Improving a Minibinder for Human Glutaredoxin-2

The target is the glutaredoxin domain of human mitochondrial glutaredoxin-2.

Target sequence: VNQIQETISDNCVVIFSKTSCSYCTMAKKLFHDMNVNYKVVELDLLEYGNQFQDALYKMTGERTVPRIFVNGTFIGGATDTHRLHKEGKLLPLVHQCYLKK

Starting binder sequence: SRELERRRRELRRLIREARRRARRQGDREALEATQWAEEEIGLPGKVEMWVDVLRQLVEELREAERAANQ

Computed backbone of the complex, before any changes:
């Protein structure tokens, strides 16, 4: 769905999520604790959420949530993102959103 | 506070249960989440959120275990 591309280009951090998902909550907490603004799309609250998941599967290779994008680039799920954070690589990626404008 | 300590006791219980189940299932992602929760249990503002996260995680681990046994 073209709406995904619009969302990830319009927002530095985008989390495609479901409200009853432990890993989605974990990812939201990470960015919240970093004081990073993030956009959440709750797929289980959308009428066409399954179509969003199908499109995300085609784009990322997996249907699972969360699907996390930074600066328009897919960076992975919850544990991929946490790993980047532990390696000191996540915040620089977020900061690139503001450097290239 | 008494309420915060009650929430911490619940969080510790959830961490143990999630860790035990994740180890049995070889679920490295779940193990990492429990480690993150354990690191932040001392932060008063984070305890309730981690309780919510780990309650969900334990249910997900239970469902995965049932599916694996079929």
């Amino acid at each position: 769905v073209n709406q995904i591309q619009e969302t990830i280009s319009d927002n530095c951090v985008v989390i495609f999520s479901k409200t009853s998902c432990s890993y989605c909550t974990m990812a939201k907490k990470l960015f919240h604790d970093m004081n990073v603004n993030y956009k959440v799309v709750e797929l289980d609250l959308l009428e066409y959420g399954n179509q969003f998941q199908d499109a995300l599967y085609k784009m990322t290779g997996e249907r699972t949530v969360p699907r996390i994008f930074v600066n328009g680039t897919f960076i992975g799920g919850a544990t991929d993102t946490h790993r980047l954070h532990k390696e000191g690589k996540l915040l620089p990626l977020v900061h690139q959103c503001y450097l290239k404008k | 506070s008494r309420e915060l300590e009650r929430r911490r006791r619940e969080l510790r219980r959830l961490i143990r249960e999630a860790r035990r189940r994740a180890r049995r299932q070889g679920d490295r992602e779940a193990l990492e989440a429990t480690q993150w929760a354990e690191e932040e249990i001392g932060l008063p503002g984070k305890v309730e959120m981690w309780v919510d996260v780990l309650r969900q995680l334990v249910e997900e681990l239970r469902e995965a275990e049932r599916a694996a046994n079929q």

All structures and binding changes described here are computed predictions, not measurements.

Q: Binder Trp50, in helix 3, rests against target Met26. Hypothetically, would W50Y make binding worse or better?

A: Worse, by prediction, so the parent sequence, meaning the best design so far, stays as it is. The mutant has no reliable bound model. Tyrosine's smaller, more polar ring may cover the methionine less well.

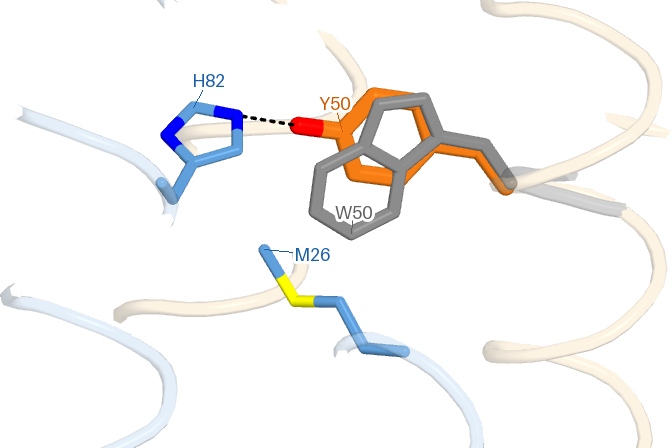
W50Y near target Met26 and His82, with the old binder overlaid on the new pose, the old side chain gray, the new one orange and target residues blue. Throughout, dashed lines are the polar contacts of just the one model drawn; the text goes by what most predictions agree on, which may be fewer bonds.

Q: Binder Trp36, in helix 2, touches target Met26 and His82, while binder Val51, in helix 3, has no steady target contact. How does predicted affinity change with W36F and V51I together?

A: It rises sharply, and both replacements enter the parent sequence. Phe36 keeps the old contacts and adds target Thr79, Arg83 and Lys86, and binder Glu40 gains a hydrogen bond to His82. Ile51 stays out of the interface. The smaller ring may fit better, but neither replacement can be credited alone.

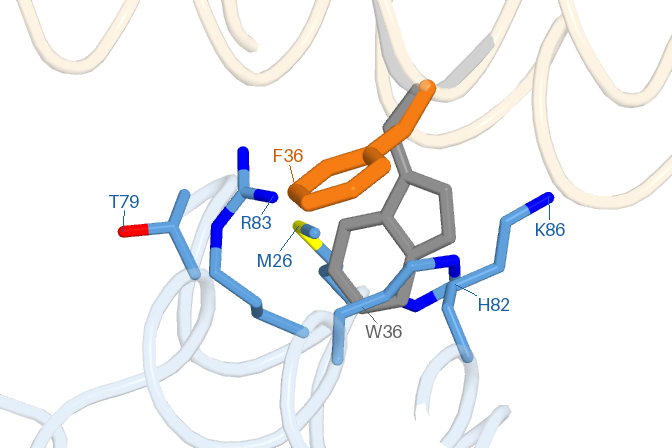
W36F among target Met26, Thr79, His82, Arg83 and Lys86, with the old binder overlaid on the new pose.

Q: Binder Glu60, in helix 3, hydrogen-bonds to the backbone and side chain of target Ser22. Does E60Y make the binder stick better?

A: No, predicted binding is far worse, and the binder's placement becomes uncertain. A bulky phenol probably cannot reproduce the carboxylate's hold on the serine.

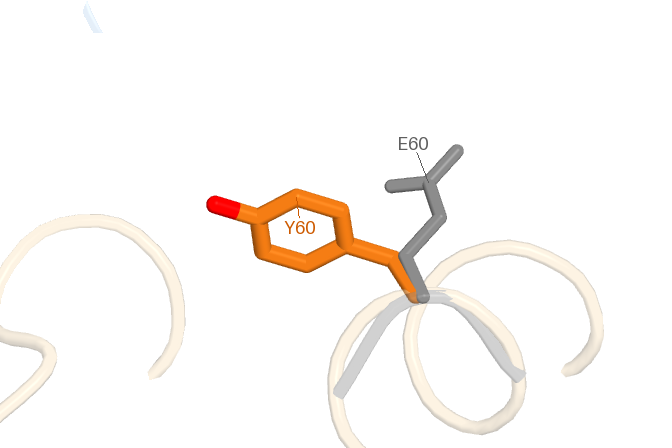
E60Y, with the old binder overlaid on the new pose.

Q: In helix 3, binder Asp52 forms a salt bridge with target Lys29, and binder Gln56 touches target Ser22 and hydrogen-bonds to Thr25. True or false: the mutant with D52Y and Q56S binds less tightly than the parent sequence.

A: True, far less tightly by prediction, with no dependable complex. Losing these polar links is a plausible cause, though the two effects cannot be separated.

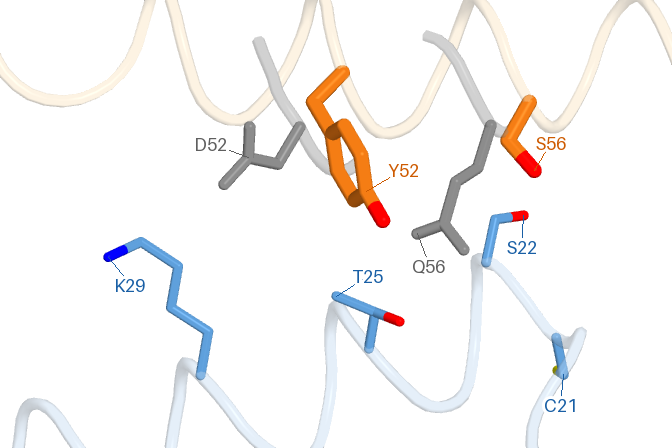
D52Y and Q56S near target Cys21, Ser22, Thr25 and Lys29.

Q: Binder Thr34, in helix 2, has no lasting contact with the target. Does T34V make this a weaker binder?

A: No, it is predicted to be stronger, and T34V is kept. Val34 makes no steady contact either, so the contacts do not explain the gain.

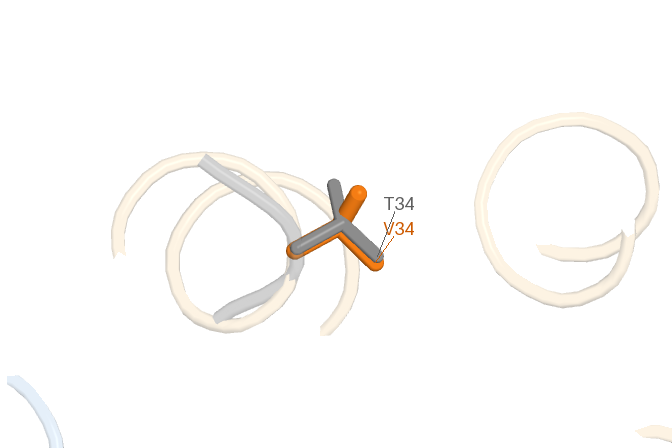
The T34V replacement in close-up.

Q: Binder Phe36 lies against target Met26, Thr79, His82, Arg83 and Lys86. Would F36M make binding worse or better?

A: Far worse, as modelled. Met36 loses Met26 and Lys86. Some contacts form elsewhere, but binder Glu32, Glu40 and Lys46 lose their links to target Arg83, His82 and Asp33, respectively, and Glu32 nears the like charge of target Asp80. A flexible chain seems a poor substitute for a flat, rigid ring.

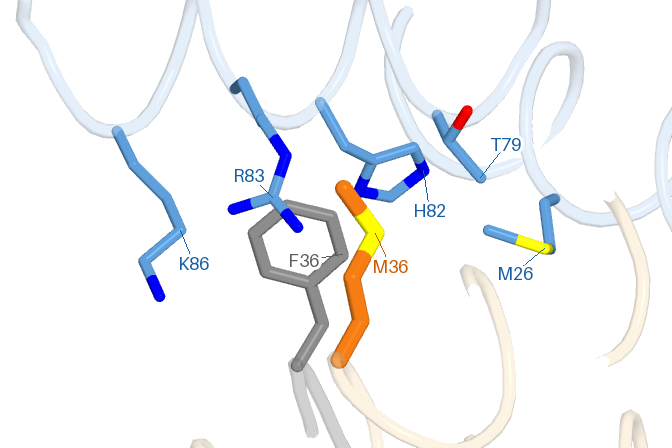
F36M among target Met26, Thr79, His82, Arg83 and Lys86.

Q: Binder Glu40, in helix 2, hydrogen-bonds to target His82 and forms a salt bridge with Lys86. What does E40H do to predicted affinity?

A: It falls steeply, and no trustworthy bound arrangement emerges. Histidine lacks the negative charge that probably suits the lysine.

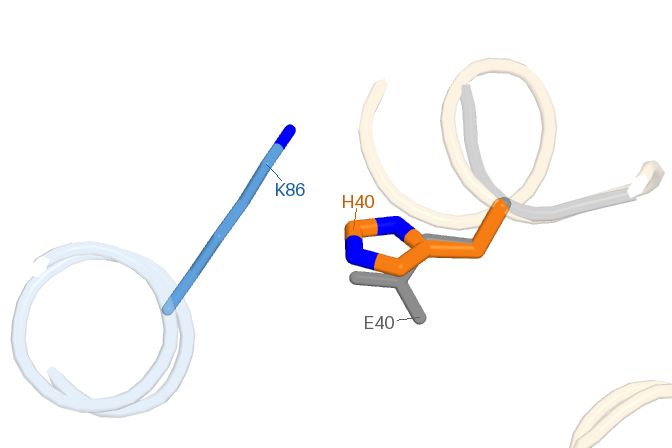
E40H near target Lys86, with the old binder overlaid on the new pose.

Q: E40D puts a shorter acid at that same position, facing target His82 and Lys86. Does it help the binder stick?

A: No, predicted binding worsens. Asp40 keeps the salt bridge but loses the His82 hydrogen bond. Binder Lys46 also parts from target Asp33, though some packing is gained elsewhere. Reach appears to matter alongside charge.

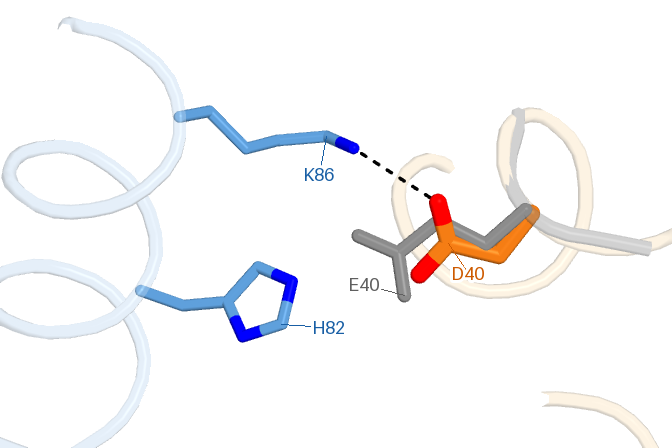
E40D near target His82 and Lys86.

Q: Binder Gly45, in helix 3, makes no steady target contact. True or false: the G45Y mutant binds less tightly than the parent sequence.

A: False; predicted binding is roughly equal, and Gly45 stays. The tyrosine finds no lasting partner, and the salt bridge from binder Lys46 to target Asp33 disappears at little apparent cost.

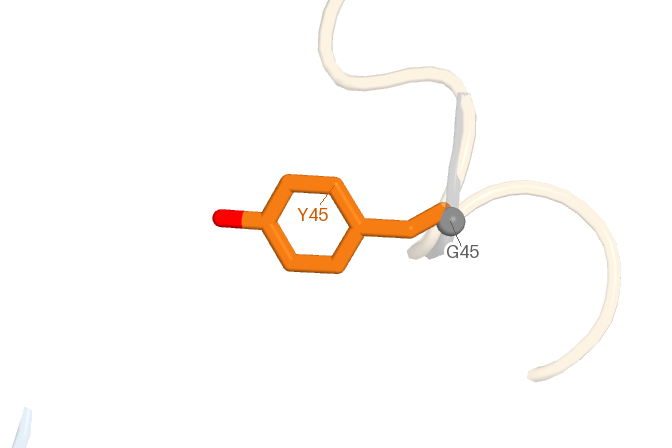
The G45Y replacement in close-up.

Q: Binder Trp50 now touches both Met26 and His82 of the target. Does W50F weaken binding?

A: Yes, greatly, by prediction, and the mutant cannot be placed reliably. As with tyrosine, a single ring may be too small to fill the space.

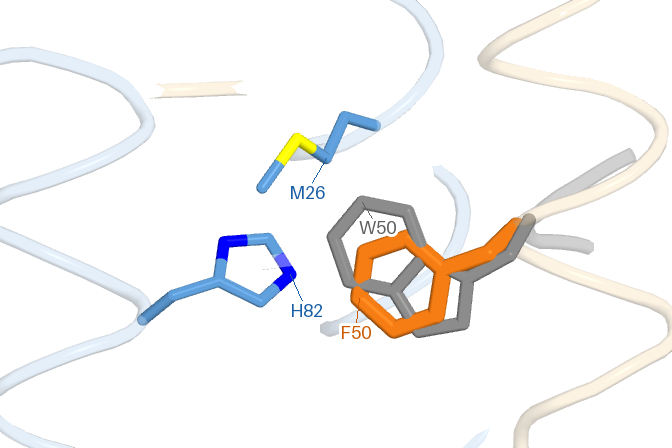
W50F near target Met26 and His82.

Q: W50G removes that side chain from target Met26 and His82 altogether. Would binding be worse or better?

A: Far worse, as computed, again without a convincing complex. Glycine presumably gives up the packing and may also loosen helix 3.

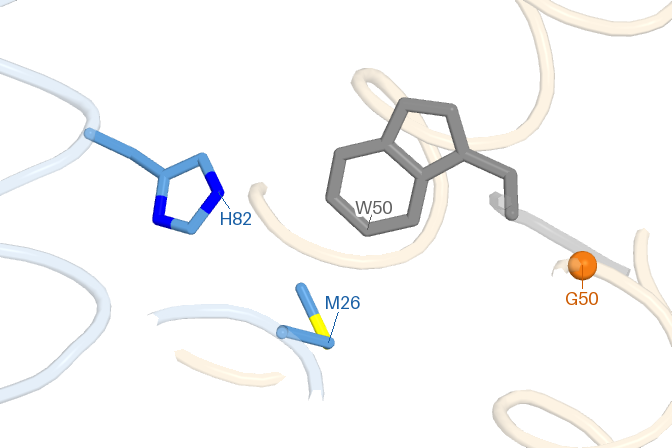
W50G near target Met26 and His82.

Q: Binder Glu32, in helix 2, touches and hydrogen-bonds to target Thr79 and forms a salt bridge with Arg83. How does predicted affinity respond to E32V?

A: It rises slightly, and E32V joins the parent sequence. Val32 still touches Thr79 but loses both polar links. Nonpolar contact may compensate, although the contacts do not clearly explain the gain.

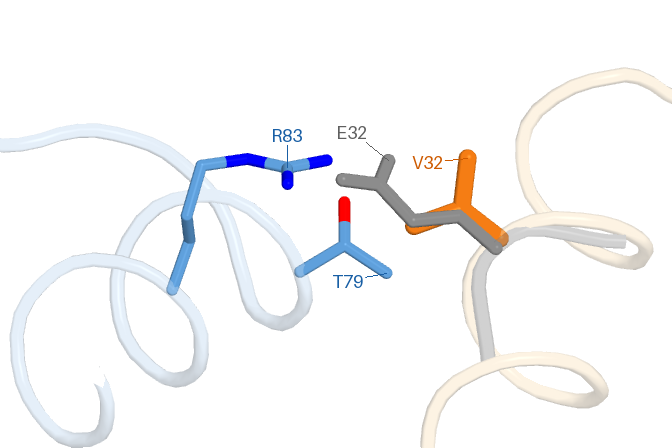
E32V near target Thr79 and Arg83.

Q: Binder Phe36 still meets target Met26, Thr79, His82, Arg83 and Lys86. Does F36Q make the binder stick better?

A: No, predicted binding is much worse, and the bound geometry is unreliable. Together with the methionine mutant, this suggests that the patch favors an aromatic ring over a flexible chain, polar or not.

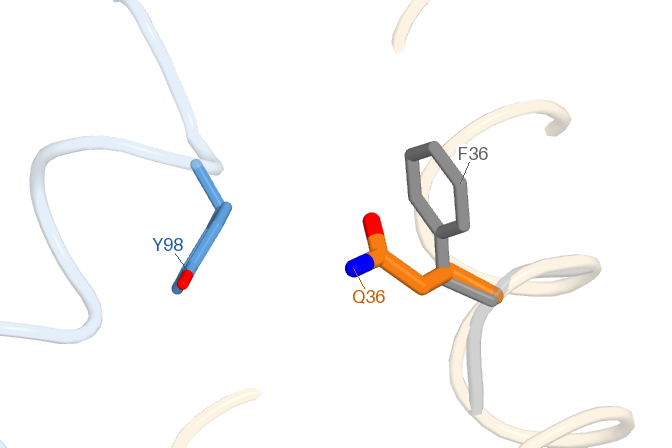
F36Q with target Tyr98, the old binder overlaid on the new pose.

Q: Binder Met49, in helix 3, leans on target Lys29. True or false: the M49D mutant binds less tightly than the parent sequence.

A: False; it is predicted to bind more tightly, and M49D is carried forward. Asp49 keeps the Lys29 contact and adds a salt bridge to it, which apparently outweighs the nearby negative charge of target Asp33.

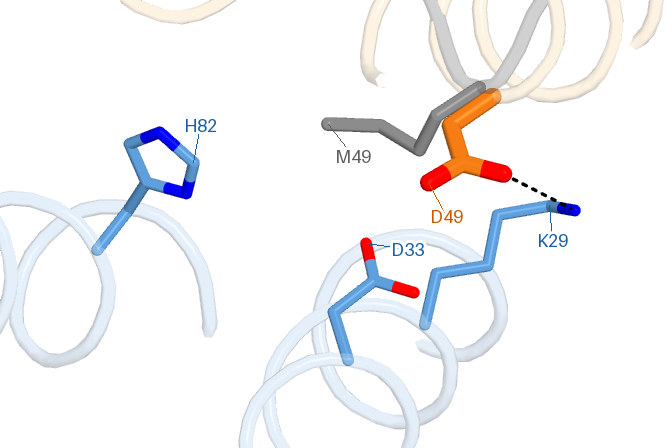
M49D near target Lys29, Asp33 and His82.

Q: Binder Ala33, in helix 2, only grazes target Tyr23, Met26 and Thr79. Does A33V make a weaker binder?

A: No, predicted binding is about unchanged, and Ala33 stays. Val33 sits against Tyr23 and Met26, but valine's lower preference for helices may offset the added contact.

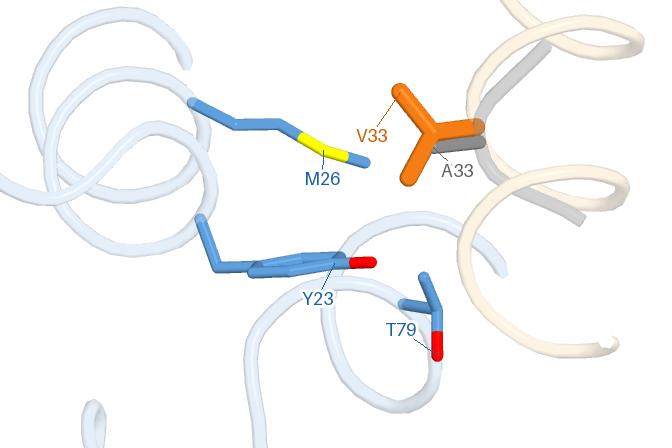
A33V near target Tyr23, Met26 and Thr79.

Q: Binder Lys46, in helix 3, forms a salt bridge with target Asp33. Would K46E make binding worse or better?

A: Far worse, by prediction. Glu46 puts a negative charge beside Asp33. Since the G45Y mutant loses this bridge with little effect, repulsion is the likelier cause.

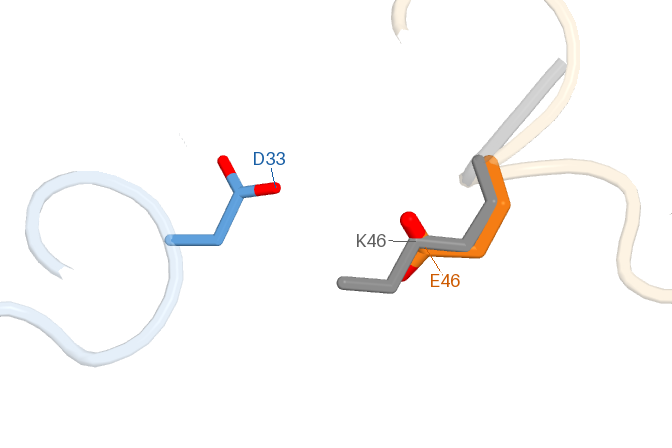
K46E near target Asp33.

Q: Binder Glu29, in helix 2, touches target Tyr23 and Thr79 and hydrogen-bonds to the latter. What happens to predicted affinity with E29F?

A: It drops sharply, leaving no well-defined complex. Phenylalanine cannot make that hydrogen bond and may be too bulky here.

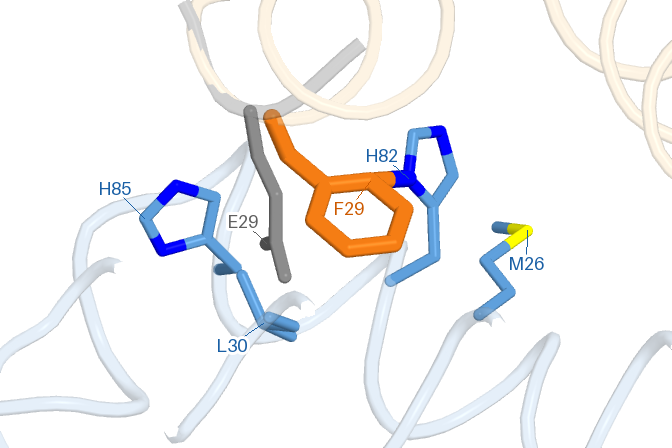
E29F with target Met26, Leu30, His82 and His85, the old binder overlaid on the new pose.

The best design carries E32V, T34V, W36F, M49D and V51I. Its interface is modelled with confidence, and it is predicted to bind far better than the starting binder.

Final binder sequence: SRELERRRRELRRLIREARRRARRQGDREALVAVQFAEEEIGLPGKVEDWIDVLRQLVEELREAERAANQ

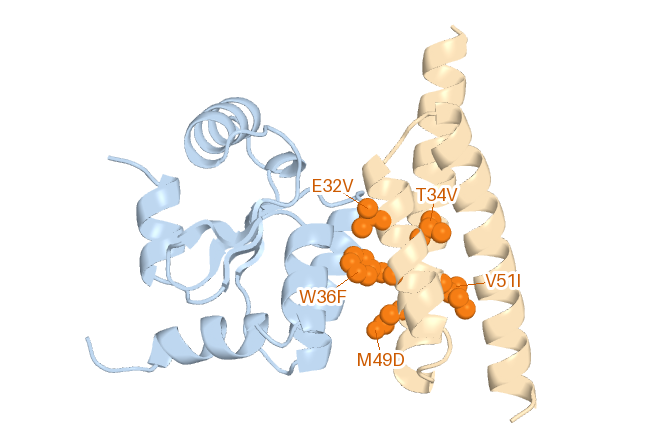
The final complex, with the target pale blue, the binder pale orange and side chains that differ from the start as orange spheres.

The predictions favor two aromatic anchors on the binder: phenylalanine at 36, against target Thr79, His82, Arg83 and Lys86, and tryptophan at 50, against target Met26. Around them, they favor binder glutamates at 29 for target Thr79, at 40 for target His82 and Lys86, and at 60 for target Ser22. Binder aspartates at 49 and 52 suit target Lys29, binder Lys46 suits target Asp33, and binder Gln56 suits target Thr25, although 52 and 56 are tested only together. Valine is favored at binder position 34, and slightly at 32, for reasons the contacts leave open.

On the binder, the predictions argue against smaller residues at 50, flexible chains at 36, a shorter or uncharged residue at 40, an acid at 46, and aromatic rings in place of the glutamates at 29 and 60. The added bulk tried at 33 and 45 brings no predicted benefit.